How does a protein grip a surface where exposed backbone and a small greasy patch sit among positively charged arginines? Backbone needs hydrogen-bond partners, nonpolar side chains need cover, and charges need water or an opposite charge. That is the problem facing a nanobody against a bacterial SCP orthologue domain-containing protein.

Every structure and binding outcome here comes from computation, not experiment. Residues are numbered sequentially along each chain, without an antibody numbering scheme.

Target: MPRRTIDDGDGRSALAAVQGGSTARADVATAVRWTLQRLAEDVPGNSVEVRVPPYAAVQAIPGPRHTRGTPPNVVETDAATWIALATGTLRWDEAVEAARVSASGSRADLTEFLPVRLAG

Starting nanobody: ELQLVESGGGLVQAGGSLTVSCAASGFTFSDYTMGWSRQAPGKERELVAAITNRGWIYYADTVKGRFTISRDNAKNTLYLQMNSLKPEDTAMYYCAADLFRDNYIIIDEFEYWGQGTQVTVSG

Structure prediction before any mutation:
């Protein structure tokens, strides 16, 4: 079976629901997955793995590639923080200062790549 | 054809330990994210643990510190070691698999599922 790609319409709808206060698992999962998908599409590469448990991760951003074993650059955060970063309501440096992200590796800095381009 | 066959379930006393296994065939095992989900009667299926082809390991909060997921890529086998078992761990345990592709890893939704193995924890 082919992998399910989230249509932009579905992604935007889920994101709007979450921004409007929805905590429904389906809305949160779709918003997280879609925004991660958009990051990987907009900034293709394999240098950083961005993880949002329990939903998904993507590899993105040009640079040295590590396709097997533990990635050298990892960002991990919860869904609420990721959605805030992806939409620009929280800056990367603010999230780091507040200990809302775990960033490991010398290239695990998303400042240049946030917010994600979520409009058309 | 992709197949996932779980084994090792059974009846165990609370506080005990059990290992369940999943034998995989019909695909390149090392390219897949593997996971264990469980479903108790009357409850929704919940993700218990996942292990990606890149070495990311996730555990649900309800099992952290008690359960250990591992994989043996040479034997095409996924394991779940369950320690300090509680009656609320009673469930059908399912092996699941999802192909890593397009730089995207999903750990809470899987394309392929096994038939499950029953774990029953008595007080």
């Amino acid at each position: 079976m082919p992998r399910r790609t989230i249509d932009d319409g579905d992604g935007r709808s889920a994101l709007a629901a979450v921004q409007g206060g929805s905590t429904a698992r389906a809305d949160v999962a779709t918003a997280v997955r879609w925004t991660l998908q958009r990051l990987a599409e907009d900034v293709p590469g394999n240098s950083v793995e961005v993880r949002v448990p329990p939903y998904a991760a993507v590899q993105a951003i040009p640079g040295p590639r590590h396709t097997r074993g533990t990635p050298p650059n990892v960002v991990e955060t919860d869904a609420a923080t990721w959605i805030a970063l992806a939409t620009g309501t929280l800056r990367w440096d603010e999230a780091v200062e507040a200990a809302r992200v775990s960033a490991s590796g010398s290239r695990a800095d998303l400042t240049e790549f946030l917010p994600v381009r979520l409009a058309g | 054809e992709l197949q996932l066959v779980e084994s090792g379930g059974g009846l165990v006393q609370a506080g005990g330990s059990l290992t369940v296994s999943c034998a995989a065939s019909g695909f390149t095992f090392s390219d897949y994210t593997m996971g264990w989900s469980r479903q108790a009667p009357g409850k929704e299926r919940e993700l218990v643990a996942a292990i990606t082809n890149r070495g990311w390991i996730y555990y649900a909060d309800t099992v952290k510190g008690r359960f250990t997921i591992s994989r043996d890529n040479a034997k095409n086998t996924l394991y779940l070691q369950m320690n300090s078992l509680k009656p609320e761990d009673t469930a059908m345990y399912y092996c699941a698999a999802d192909l890593f592709r397009d730089n995207y890893i999903i750990i809470d939704e899987f394309e392929y599922w096994g038939q499950g193995t029953q774990v029953t924890v008595s007080g």

The nanobody meets the target through its CDR2 and CDR3 loops. Each variant is made from, and compared with, the best design so far, called the reference.

N103G removes a CDR3 side chain that hydrogen-bonds to the target's Asn46 and Gly45 backbone; the residue also rests against Gln59 and pairs with its backbone. Predicted affinity decreases sharply, and no reliable binding arrangement emerges. Glycine probably both forfeits the side-chain bonds and loosens the loop.

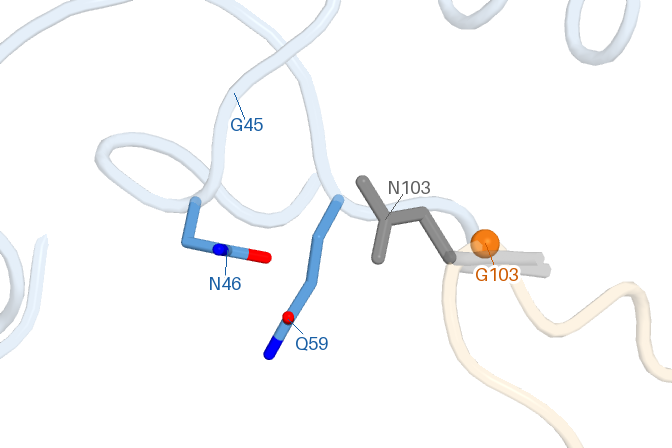
N103G beside target Gly45, Asn46 and Gln59, with the old side chain gray, the new one orange and target residues blue. Here and below, any dashes link polar atoms that lie close in one sampled model; the discussion ignores those that don't recur across predictions.

R101Q+E109P alters two CDR3 charges. Arg101 only grazes the target's Met1 and Pro2, while Glu109 forms salt bridges with its Arg4 and Arg33. The pair comes out far behind in the prediction, with no convincing placement. Losing the bridges is a plausible cause, though neither swap is tested alone.

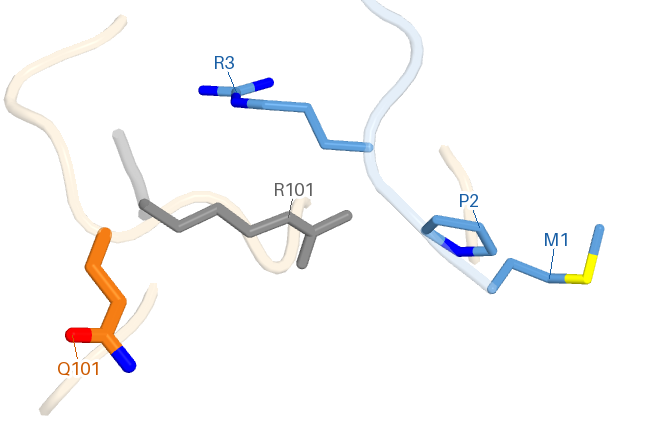
R101Q, overlaid on the earlier design's pose, with target Met1, Pro2 and Arg3.

In Y104F+I105N, the nanobody gives up Tyr104, which touches target Arg33, Ala56 and Val58 and hydrogen-bonds to the Arg33 backbone, and Ile105, which lies against Ala57 and pairs with its backbone. The result is a large predicted gain, and this variant becomes the reference. Phe104 loses the hydrogen bond but keeps the packing and adds Gln37, while Asn105 retains only the backbone pairing. The patch may prefer a fully nonpolar group at 104, but the swaps share the credit.

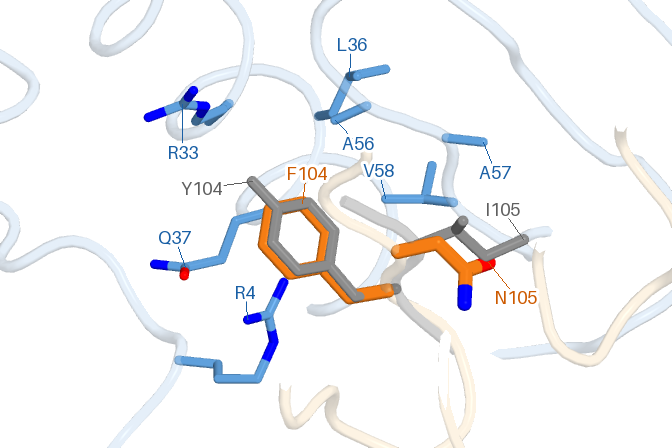
Y104F+I105N among target Arg33, Gln37, Ala56, Ala57 and Val58.

D108K reverses the charge of CDR3's Asp108, which bridges to target Arg25 and Arg33 and leans on Pro54 and Tyr55. The swap is predicted to diminish binding greatly. The modelled complex is uncertain, but lysine would likely be repelled by those arginines.

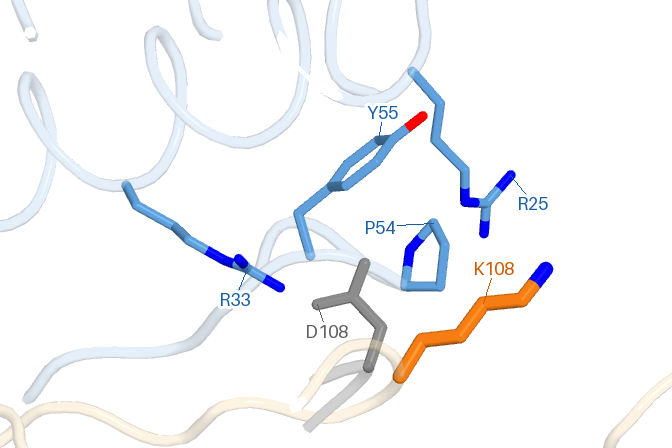
D108K with target Arg25, Arg33, Pro54 and Tyr55.

N105R puts a long, positive side chain on a nanobody residue whose only contact is its backbone bond to target Ala57. A large predicted loss follows, without a dependable pose. Arginine's bulk or charge may disturb the backbone pairing.

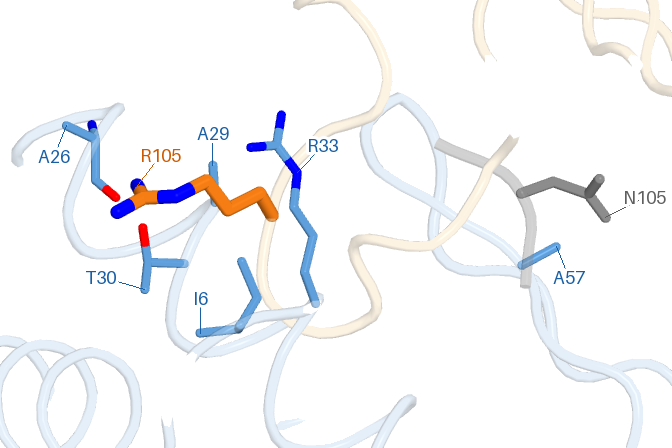
N105R, overlaid on the earlier design's pose, with target residues including Thr30, Arg33 and Ala57.

I106W enlarges CDR3's Ile106, which rests against the target's helical Arg33 in the reference. Predicted affinity decreases steeply. The nanobody finds no clear placement, perhaps because the broad ring cannot fit beside the helix.

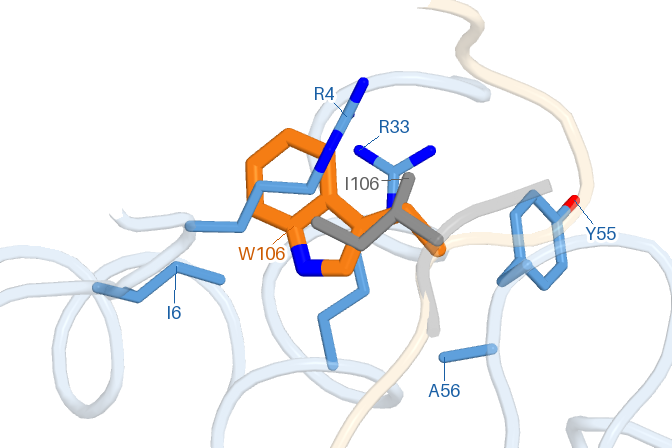
I106W near target Arg4, Ile6, Arg33, Tyr55 and Ala56.

W56K+L99Y changes both loops. Trp56 in CDR2 covers target Arg51, Pro53, Ala56 and Ala57, while Leu99 in CDR3 touches Met1. This variant comes out far behind in the prediction, its geometry unresolved. Trading a wide aromatic face for a positive charge beside Arg51 looks costly, although the tyrosine could also contribute.

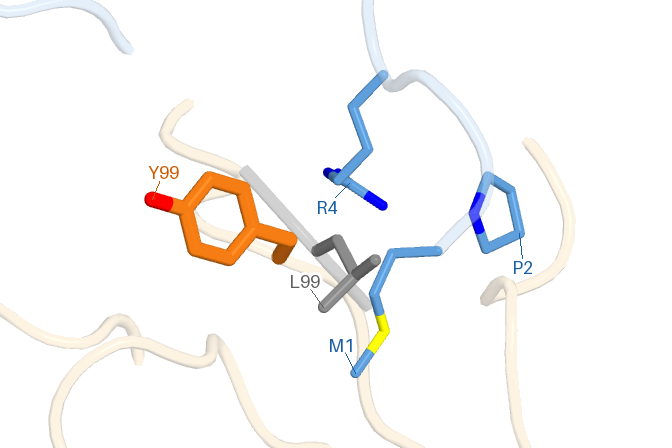
L99Y, overlaid on the earlier design's pose, with target Met1, Pro2 and Arg4.

I106T makes the isoleucine against target Arg33 smaller and more polar. The swap is predicted to diminish binding. The nanobody adopts a different pose, in which Thr106 has no lasting contact with the target. Together with the tryptophan result, this suggests that a medium-sized nonpolar side chain fits best.

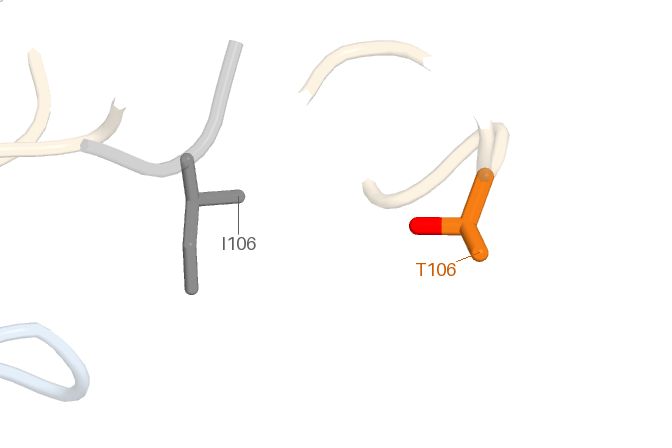
I106T, with the old binder overlaid on the variant's pose and no target residue close enough to draw.

F104R replaces the nanobody's ring that nestles among target Arg33, Gln37, Ala56 and Val58. The predicted loss is large, and no trustworthy complex results. Burying a charge in this largely nonpolar spot, next to another arginine, is probably too expensive.

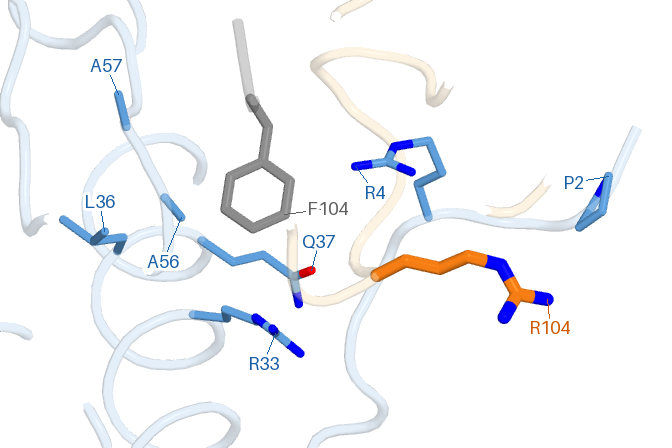
F104R, overlaid on the earlier design's pose, with target residues including Arg33, Leu36, Gln37 and Ala56.

N105D+I106M changes CDR3 neighbours: Asn105 pairs with the backbone of target Ala57, and Ile106 touches Arg33. Predicted affinity decreases greatly. With no settled pose and two simultaneous swaps, the new charge cannot be separated from the more flexible methionine as a cause.

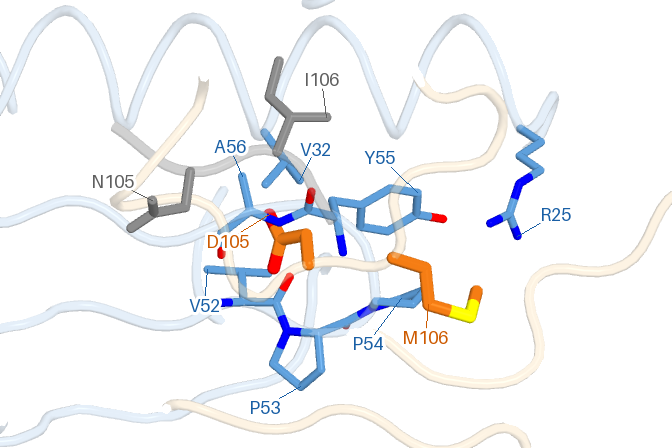
N105D+I106M, overlaid on the earlier design's pose, with target residues including Pro53, Pro54, Tyr55 and Ala56.

N105L exchanges the asparagine opposite target Ala57 for a nonpolar residue of similar size. It comes out behind in the prediction. The backbone bond survives, and the nanobody's Phe100 gains contact with target Ala57, Val58 and Gln59. However, its Trp56 loses Ala56 and Ala57, and its Arg54 no longer lies against Gln59. Leucine seems to shift the packing at CDR2's expense.

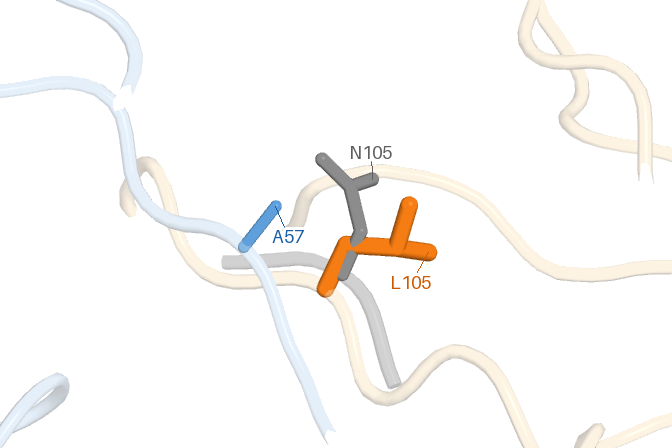
N105L beside target Ala57.

G55K+N103R adds a positive charge to each loop. The nanobody's Gly55 has no consistent target contact, whereas Asn103 sits against Gln59 and hydrogen-bonds to its backbone. The combination brings a large predicted loss, leaving the pose in doubt. As with glycine at 103, removing the asparagine may be responsible, but lysine could also strain CDR2.

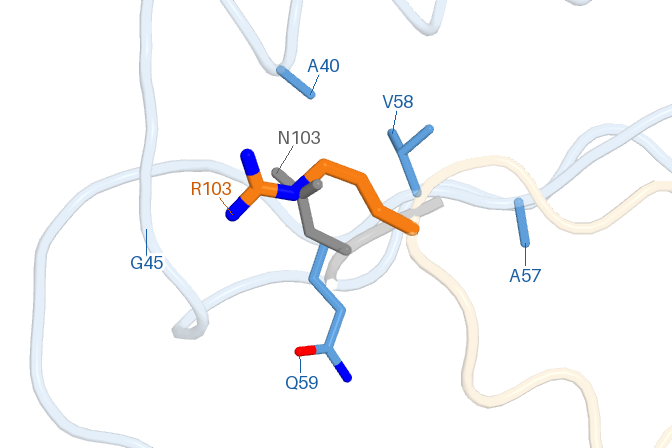
N103R with target Ala40, Gly45, Ala57, Val58 and Gln59.

R54T shortens CDR2's Arg54, which hydrogen-bonds to target Asn46 and touches Gln59, close to the positive Arg65. Predicted affinity increases, and the swap joins the reference. Thr54 hydrogen-bonds to target Glu49 instead. The benefit plausibly comes from easing repulsion while keeping a polar partner.

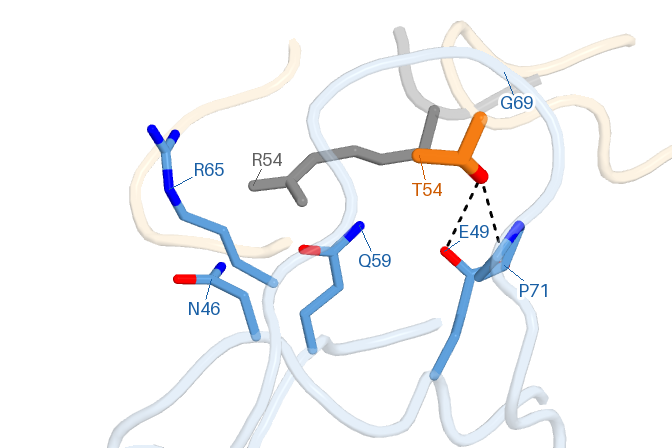
R54T with target residues including Asn46, Glu49, Gln59 and Arg65.

I107L moves a branch point in CDR3's Ile107, which lies over target Pro54 and Tyr55 and pairs with the Tyr55 backbone. The variant comes out far behind in the prediction. Leu107 keeps the backbone bond but loses the packing, suggesting that shape matters here as well as greasiness.

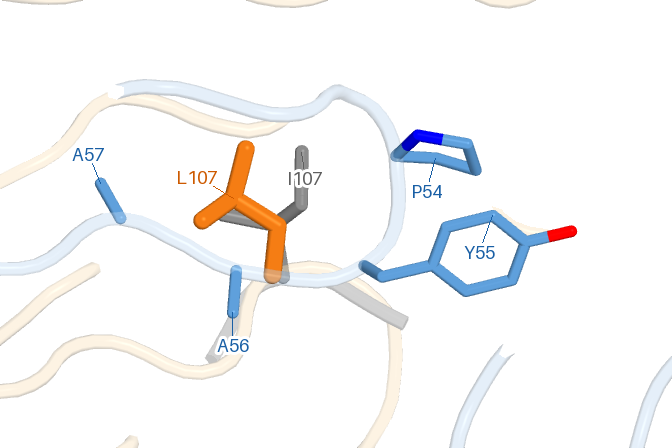
I107L beside target Pro54, Tyr55, Ala56 and Ala57.

F104M substitutes a flexible chain for the ring, which now contacts target Leu36, Gln37, Ala56 and Val58. The swap is predicted to boost binding and is carried forward. Met104 touches the same residues, so its contacts alone do not explain the gain; it may simply mould better to the space between helix and strand. Nearby, target Arg33 regains contact with the nanobody's Ile106 and loses its salt bridge to Asp108.

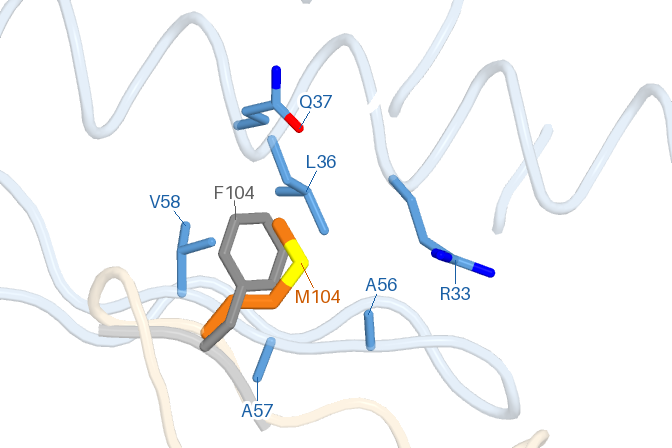
F104M among target Arg33, Leu36, Gln37, Ala56, Ala57 and Val58.

E111D trims one carbon from CDR3's Glu111, which touches target Met1 in the reference. Predicted affinity decreases sharply. Asp111 makes no stable target contact, and the nanobody's Asn103 loses its hydrogen bonds to Gly45 and Asn46, although its Phe100 and Asp108 gain contacts. The shorter reach may shift the loop enough to disturb those distant bonds.

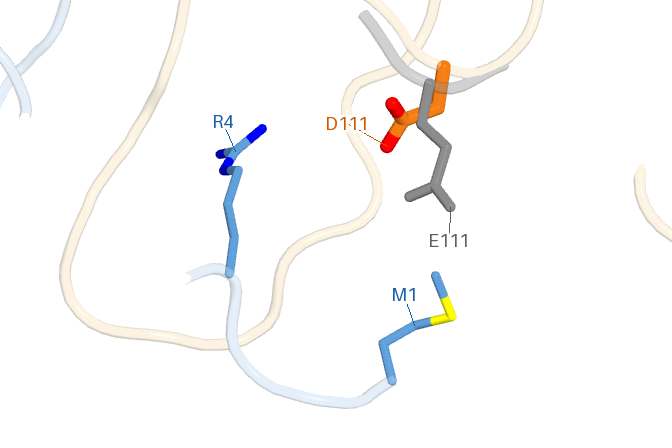
E111D with target Met1 and Arg4.

The best design overall carries R54T+Y104M+I105N. It comes out far ahead of the start in the prediction, with a confidently modelled interface.

Final nanobody: ELQLVESGGGLVQAGGSLTVSCAASGFTFSDYTMGWSRQAPGKERELVAAITNTGWIYYADTVKGRFTISRDNAKNTLYLQMNSLKPEDTAMYYCAADLFRDNMNIIDEFEYWGQGTQVTVSG

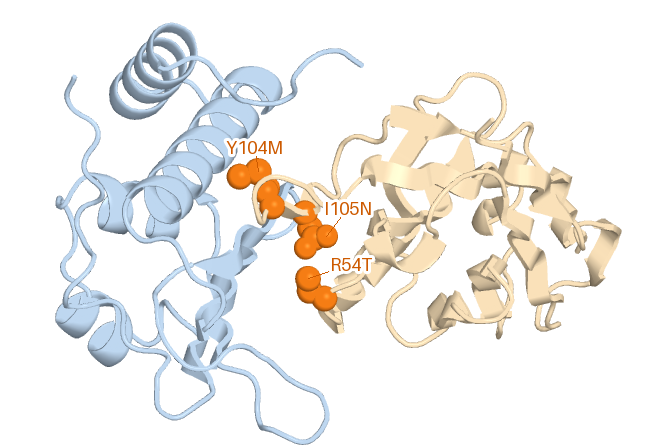
The final complex, with the target pale blue, the nanobody pale orange and side chains that differ from the start as orange spheres.

Against this target, the predictions favor a CDR3 whose positions 103, 105 and 107 pair with the backbone of target Gln59, Ala57 and Tyr55. They prefer neutral, polar asparagine at 103 and 105, isoleucine's particular shape at 106 and 107, and a nonpolar side chain at 104, where methionine does best among those tried. Acidic residues at 108 and 109 suit the arginine-rich surroundings, and 111 appears to need glutamate's length. In CDR2, the favored design has a small polar residue at 54 and keeps the aromatic Trp56 and Tyr58 over target Pro53.

The main thing to avoid is added positive charge, since every variant that introduces lysine or arginine brings a large predicted loss. The predictions also warn against treating conservative swaps as safe where a side chain's length or branching sets its contact with the target.